How a two-helix binder meets Very-short-patch-repair endonuclease

The surface to think about is one face of Very-short-patch-repair endonuclease, which may be only one domain of the full protein. It begins with the loop M1, L2 and S3 and runs along a helix bearing L6, Q9, M10, E13, L14 and H17. Past the helix lie D20 and E22, and beside it a strand region offers Q39, L48, Y49 and F50, with R46, K47 and D52 in nearby loops. So the target shows greasy patches, acidic groups and a basic corner, all close together.

Target sequence: MLSKKLIYQMRSELLSHITDAEIATGNNCARLGYKVIYQQPITTGRKLYFADIYLPDIKTIVECDGGYHFTAKQRRKDGNRSAGIWRLGYHVVRLSNHDARDINKVKAKIDMILRKARGRR

The binder is a 70-residue minibinder with two helices. In helix 2, L40 and V44 meet the M1 and L2 end, I47, F48 and I51 cover the middle, and K50 and K54 reach D52 and E22. Helix 1 adds F15 against H17 and Q29 near S3.

Starting binder sequence: SKEELKKLKKEMQAFMKAHRKAAKEAKEQVRKENGDSKKLLKMVDKIFGKIFLKAKAAFLDAYEAVEAAL

Predicted complex (target, then binder):
């Protein structure tokens, strides 16, 4: 298991490189009334990752998709990670950088994922 | 200006050096505390990869903005 000290150090490095898209997303989520945590460490069994934005009130992760870092392999891996996170009870919302700046699109995506979760009960 | 572009490149080079050192030190700490765990070392590599990509994106945005002002 990675030490808490190392996890904190890595979180600090991630926060020092926060993007405009992450700030816009967090601001829009806050305007919608959610508490916002940036770069939340999440352990999914044997894996650790840092969620760009975490909304603890609804246990929802919001990830900003920059686009140019994706390959077909990375998109497949991101889907597998989301399924593992979903099993732990987290909801996952993915936003393009463009959509993250539109509060109505942010709200619609969050509402859609929460509605799907209720329908699965 | 062209001097701003040179400064940005120098800052990115300094970051890359510090980043490589920090990644090496993080892996050494994993080995000290957990032995040669390929799984934990891969986790560290993944996170430092994300840090690098975020920094590179910020650098490219700054570089393009300065270049466009020329």
């Amino acid at each position: 298991m990675l030490s808490k000290k190392l996890i904190y150090q890595m979180r600090s490095e991630l926060l020092s490189h926060i993007t405009d898209a992450e700030i816009a997303t967090g601001n829009n989520c806050a305007r919608l009334g959610y508490k916002v945590i940036y770069q939340q460490p999440i352990t999914t069994g044997r894996k650790l990752y840092f969620a760009d934005i975490y909304l603890p009130d609804i246990k929802t992760i919001v990830e900003c998709d920059g686009g140019y870092h994706f390959t077909a392999k990375q998109r497949r891996k991101d889907g597998n990670r989301s399924a593992g996170i979903w099993r732990l009870g987290y909801h996952v919302v993915r936003l393009s950088n463009h959509d993250a700046r539109d509060i109505n699109k942010v709200k619609a995506k969050i509402d859609m994922i929460l509605r799907k979760a209720r329908g699965r009960r | 200006s062209k001097e701003e572009l040179k400064k940005l490149k120098k800052e990115m080079q300094a970051f890359m050096k510090a980043h490589r050192k920090a990644a090496k030190e993080a892996k050494e700490q994993v080995r000290k505390e957990n032995g040669d765990s390929k799984k934990l070392l891969k986790m560290v590599d993944k996170i430092f990869g994300k840090i690098f990509l975020k920094a590179k994106a910020a650098f490219l945005d700054a570089y393009e903005a300065v270049e466009a002002a020329l």

Structures and outcomes alike are computed, from a model's judgement of the interface, and nothing here is measured. Each mutant is compared with the incumbent, the best design so far.

Will the target be bound less tightly after the edits A26I, V44G and I51V?

Prediction: Yes, far less tightly, and the incumbent stays. A26, in helix 1, only grazes the target's L6, while in helix 2 V44 covers L2 and I51 covers E13 and L14. The mutant's placement is too uncertain to read new contacts. Two of the edits trim greasy side chains, which may cost contact, but the three can't be told apart.

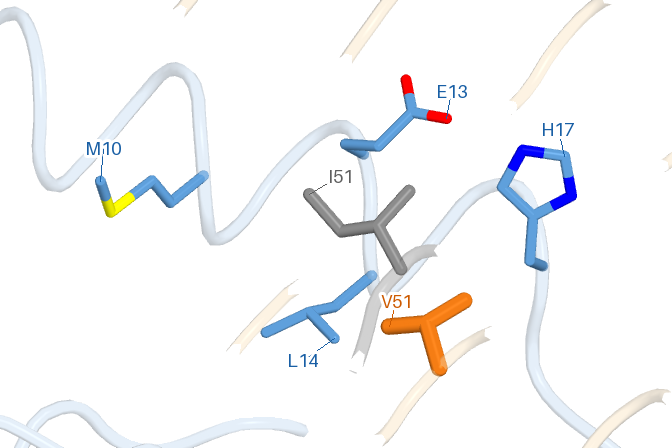
The edit I51V, with the old side chain in gray, the new one in orange and the target's M10, E13, L14 and H17 in blue. The close-ups each come from a single predicted structure, whose polar contacts are dashed; the description keeps to bonds found in a majority of the models.

Say whether K54Q raises binding.

Prediction: It doesn't; it lowers it, by a large margin, and the incumbent stays. K54 sits in helix 2, resting on the target's L14 and H17 and forming a salt bridge with E22. Glutamine has no charge to offer E22, and that is the likely reason, though the model gives no trustworthy pose for the mutant.

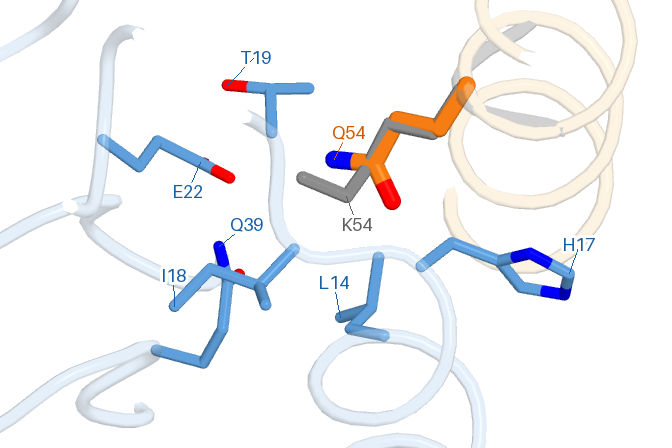
The edit K54Q laid onto the earlier design's pose, with the target's L14, H17, I18, T19, E22 and Q39.

Thinking about I51R for the binder. Worth it?

Prediction: Probably not; binding is predicted to fall a long way, so the incumbent holds. In helix 2, I51 lies against the target's E13 and L14. Arginine is longer and charged, and probably fits poorly where a greasy side chain was nestled against L14. Again the new pose is too unsure to show what arginine touches.

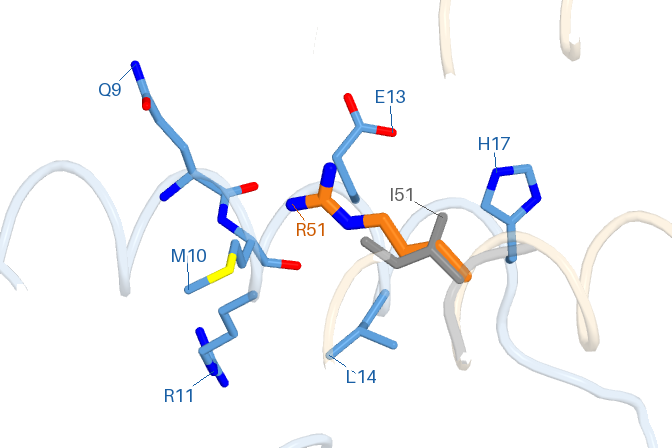
The edit I51R laid onto the earlier design's pose, with the target's Q9, M10, R11, E13, L14 and H17.

Is the E33K variant going to bind the target worse?

Prediction: No, about equally, and the incumbent is kept. E33 is near the end of helix 1 and makes only slight contact with the target's S3. Lysine does the same. Elsewhere the binder's Q29 picks up an H-bond to Q9, without a predicted gain. A reversed charge probably matters little where the side chain has so little to touch.

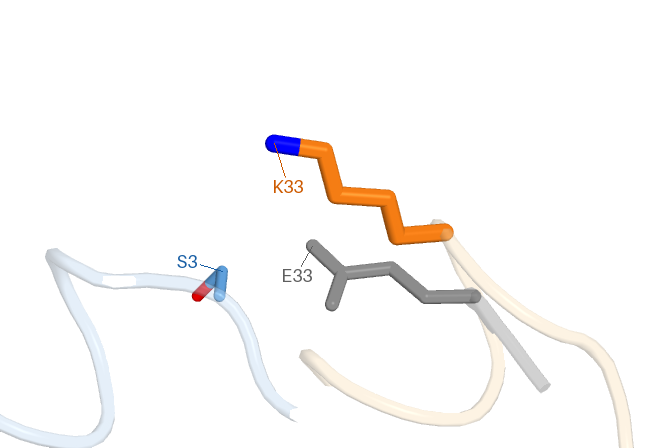
The edit E33K beside the target's S3.

True or false: K39E, M43V and A55L together make the binder a weaker binder of the target.

Prediction: True, it becomes weaker, and the incumbent stays. All three are in helix 2. K39 lies along the target's R46 despite their like charges, M43 covers L2, R46 and K47, and A55 sits on H17. The mutant's pose is unreliable, so its contacts can't be compared. Valine is shorter than methionine and leucine bulkier than alanine, and either could disturb the fit, but nothing here separates the edits.

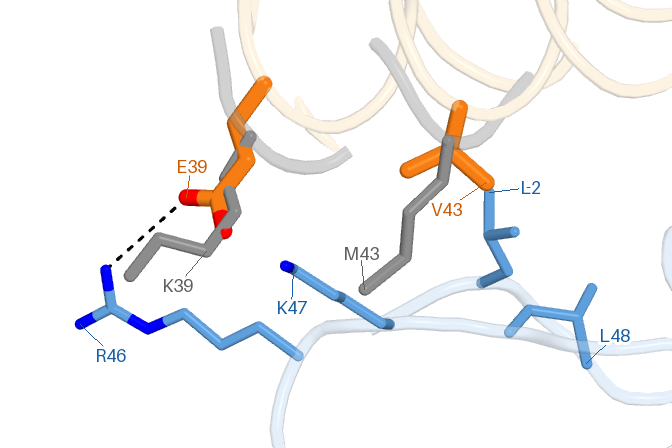
The edits M43V and K39E near the target's L2, R46, K47 and L48.

Will the target be bound less tightly after M43Q?

Prediction: No, more tightly, and this mutant becomes the incumbent. M43 rests on the target's L2, R46 and K47. Q43 instead makes an H-bond to the backbone of R46. Alongside this, the binder's K50 gains an H-bond to Q39, and its K46 no longer crowds the like-charged K47. A polar side chain probably suits this polar, basic corner better than methionine does.

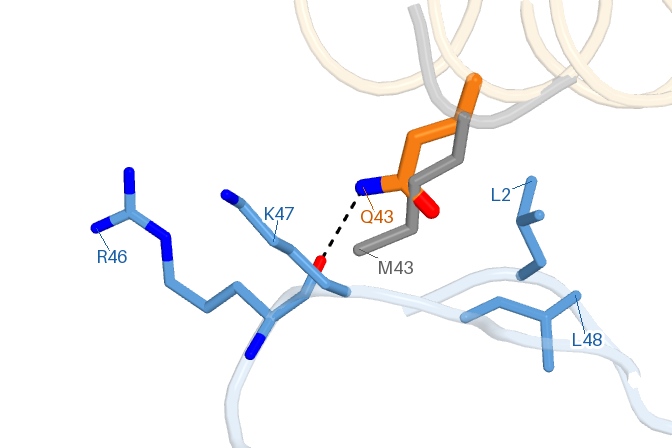
The edit M43Q with the target's L2, R46, K47 and L48.

Say whether A22K raises binding.

Prediction: It does, and the mutant is carried forward as the incumbent. A22, in helix 1, has no steady contact with the target. K22 reaches E13, lies against it and forms a salt bridge. The binder's K39 loses its contact with R46, yet the balance is still predicted to be favorable. Opposite charges meeting at E13 are the likely reason.

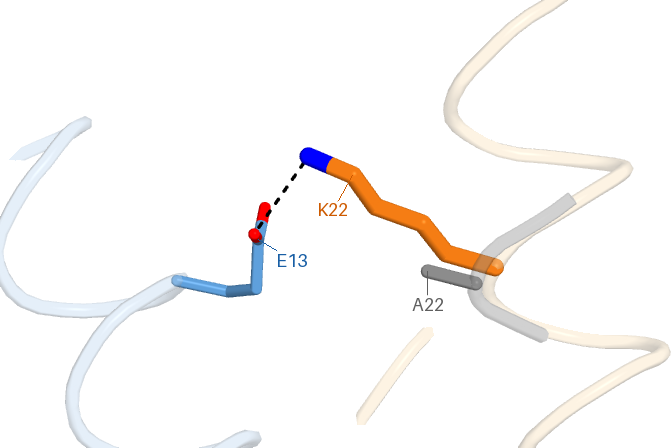
The edit A22K facing the target's E13.

Thinking about K22E, Q29K and K50G for the binder. Worth it?

Prediction: Probably not; binding is predicted to fall by a large margin, and the incumbent stays. In helix 1, K22 pairs with the target's E13 and Q29 has an H-bond to S3. In helix 2, K50 does several jobs: it rests on L14, H-bonds to Q39 and to the backbone of F50, and forms a salt bridge with D52. Glutamate would set like charges together at E13, and glycine has no side chain to do K50's work. Either could explain the fall, but the edits came together and the pose is unclear.

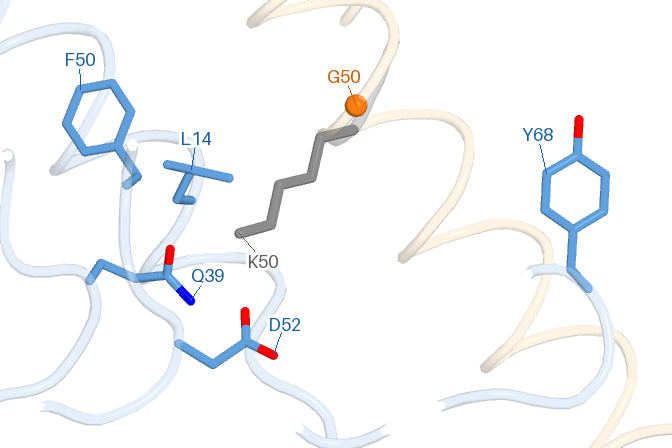
The edit K50G near the target's L14, Q39, F50, D52 and Y68.

Is the A58R variant going to bind the target worse?

Prediction: No, about equally, so the incumbent is unchanged. A58, in helix 2, has no steady contact with the target. R58 gains an H-bond to the backbone of S16 and lies against H17. Those look like useful additions, and the contacts don't explain why they bring no predicted gain.

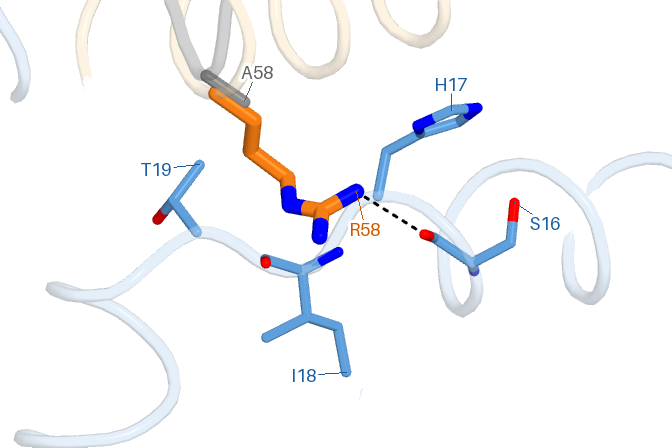
The edit A58R with the target's S16, H17, I18 and T19.

True or false: F15T, I47T and F48Y together make the binder a weaker binder of the target.

Prediction: False, it becomes a stronger binder, and the mutant is the new incumbent. In helix 1, F15 rests on the target's H17, which T15 only skims. In helix 2, T47 keeps I47's contacts with M10 and F50 but gives up L48. Y48 keeps F48's contact with M10 and adds H-bonds to Q9 and E13. The binder's H19 also turns to E13 and H17, while K22 loses its salt bridge with E13, and Q29 and Q43 each lose an H-bond. Tyrosine's added hydroxyl, beside polar Q9 and E13, is a plausible source of the gain, but no mutant tests it alone.

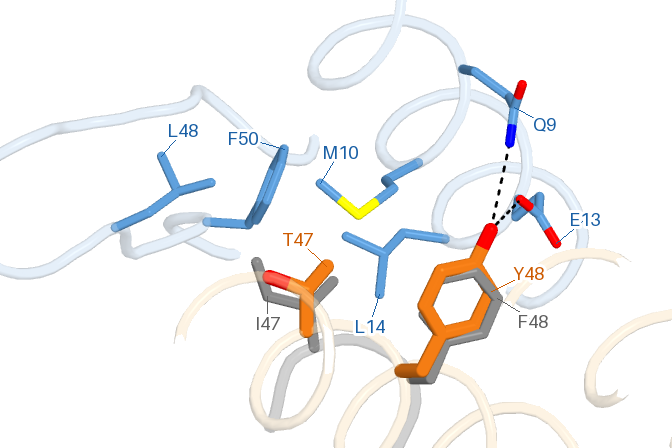
The edits I47T and F48Y against the target's Q9, M10, E13, L14, L48 and F50.

Will the target be bound less tightly after N34H, A58R and Y63K?

Prediction: No, equally tightly, and the incumbent stays. N34, at the end of helix 1, makes light contact with the target's M1, and so does H34. In helix 2, Y63 is away from the target, and K63 is too. Only R58 changes the picture, with H-bonds to H17 and to the backbone of S16. The contacts don't show why that fails to help.

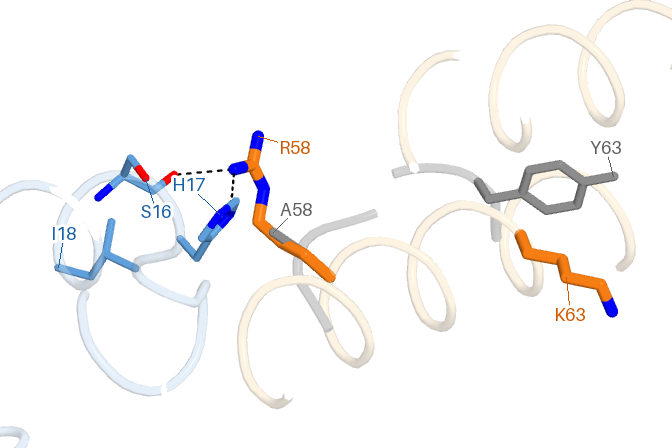
The edits A58R and Y63K near the target's S16, H17 and I18.

Say whether A58R raises binding, now as a lone edit on this incumbent.

Prediction: It doesn't; binding is flat, and the incumbent remains. A58 just brushes the target's H17. R58 lies against H17 and H-bonds both to it and to the backbone of S16. One possible reason for the even result is that holding a long, flexible side chain in place costs about what the contacts give.

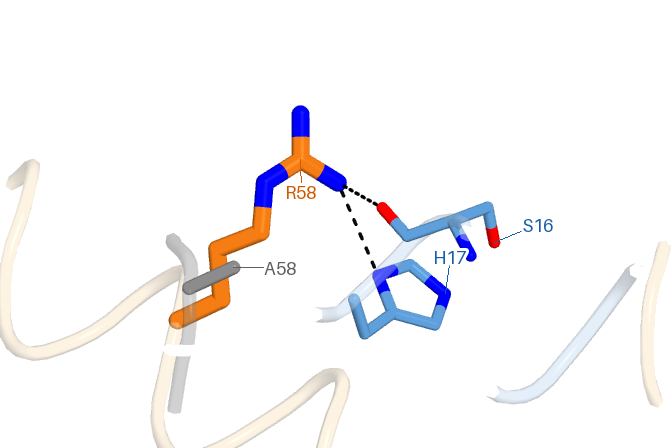
The edit A58R with the target's S16 and H17.

Thinking about G49A, D61E and L70M for the binder. Worth it?

Prediction: Not for binding; no change expected, and the incumbent is kept. G49, in helix 2, and L70, in the loop at the chain's end, are clear of the target before and after. D61, in helix 2, sits near the like-charged D20. E61 reaches T19 and D20 and H-bonds to the backbone of D20, but it is still an acid beside an acid, which may offset the new contact.

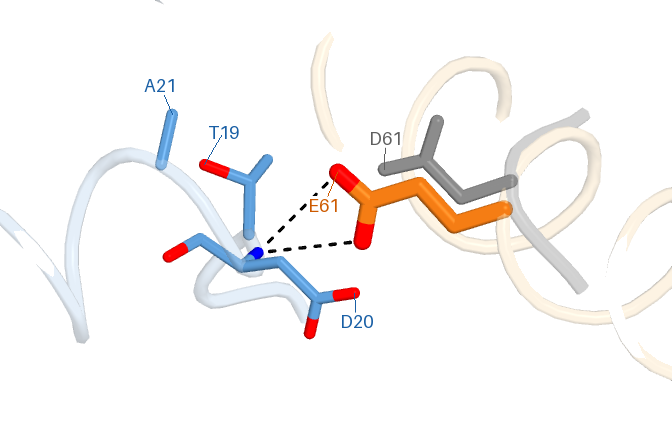
The edit D61E with the target's T19, D20 and A21.

Is the D61E variant, with no other edit, going to bind the target worse?

Prediction: No, about equally, and the incumbent stays. Both D61 and E61 leave a negative charge close to the target's D20, and here E61 gains no contact to set against it. Lengthening the side chain keeps the same charge, which probably explains the lack of change.

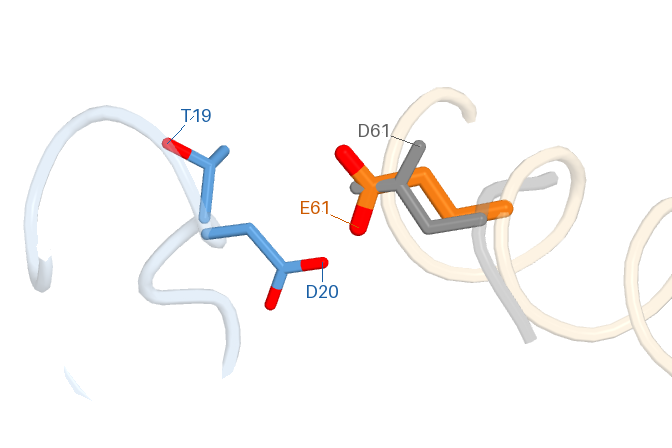
The edit D61E with the target's T19 and D20.

True or false: K46D makes the binder a weaker binder of the target.

Prediction: False; its binding barely shifts, and the incumbent carries on. K46, in helix 2, just skims the target's Y49, and D46 has no steady contact at all. With so little touching beforehand, there is probably little to lose.

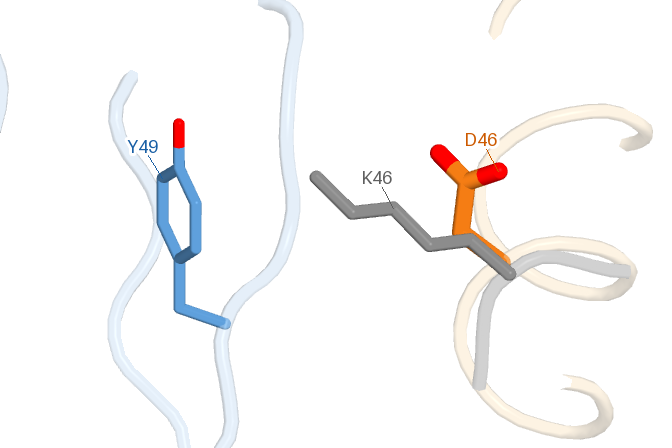
The edit K46D near the target's Y49.

Will the target be bound less tightly after E3A, A58R and L70M?

Prediction: No, equally tightly, so the incumbent is retained. E3, near the start of helix 1, and L70, at the far end of the chain, touch nothing on the target in either form. R58 again lies against H17 and H-bonds to it, this time without the S16 backbone. As before, the contacts leave the absence of a gain unexplained.

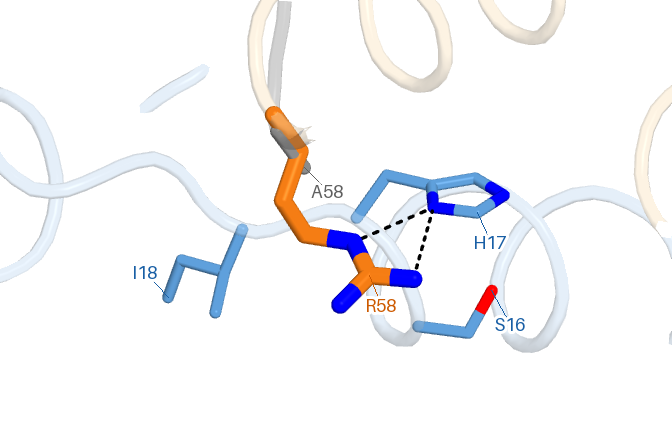
The edit A58R with the target's S16, H17 and I18.

Say whether N34H raises binding.

Prediction: It doesn't; binding is flat, and the incumbent stays. N34 and H34 both make only passing contact with the target's M1. The new ring probably finds too little surface here to matter.

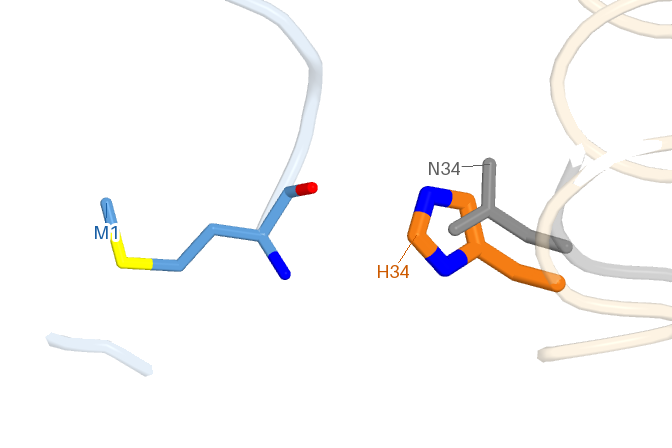
The edit N34H beside the target's M1.

Thinking about K39D for the binder. Worth it?

Prediction: Not for binding; no change expected, and the incumbent is kept. K39, in helix 2, rests on the target's R46, like charge beside like charge. D39 forms a salt bridge with R46 instead. That looks better on paper, but the shorter aspartate may give up contact that lysine's long chain provides.

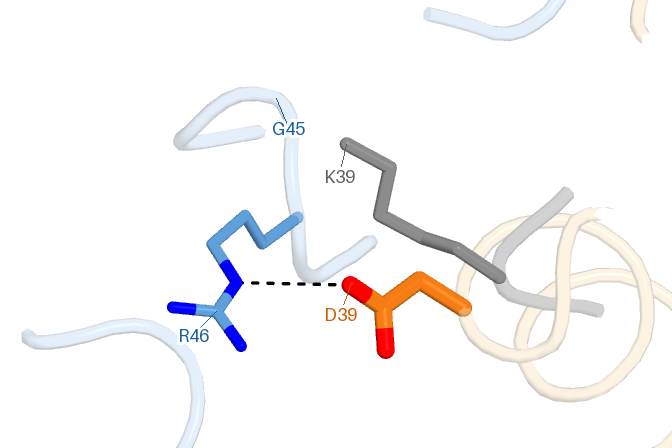
The edit K39D with the target's G45 and R46.

The overall best is therefore the mutant that brought in F15T, I47T and F48Y on top of M43Q and A22K. It is predicted to bind far better than the starting design, with a confident modelled interface.

Final binder sequence: SKEELKKLKKEMQATMKAHRKKAKEAKEQVRKENGDSKKLLKQVDKTYGKIFLKAKAAFLDAYEAVEAAL

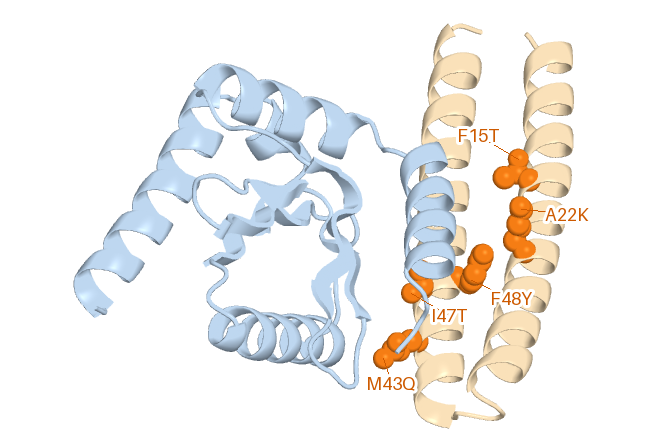
The whole final complex, with the target in pale blue, the binder in pale orange and the side chains that differ from the start as orange spheres.

So what does this target want from a binder? The predictions favor a lysine at 54, where it meets E22, L14 and H17; the neutral glutamine is strongly disfavored. They favor a greasy side chain at 51, against M10, E13 and L14, and count heavily against arginine there. Valine at 51 appears only in a losing group, so its own effect is open.

At 43 they favor glutamine, which can H-bond to the backbone of R46, over methionine. At 22 they favor lysine over alanine, beside the acidic E13. K50 has the richest set of contacts, with D52, Q39, L14 and F50, and is worth keeping, though its loss is modelled only alongside other edits. Threonine at 15 and 47 and tyrosine at 48 are favored as a set, with the credit undivided. L40 and V44 supply the greasy cover for M1 and L2; L40 is never varied, and V44 only in a group.

What should a designer avoid? Chiefly, taking away the charge that faces E22, or putting a charge where I51 meets L14. It is also unwise to count contacts as gains in themselves: R58 adds them every time and D39 adds a salt bridge, yet neither is predicted to help. Positions 33, 34, 46 and 61 tolerate the single edits modelled there, so they look like places to adjust other properties rather than to seek tighter binding.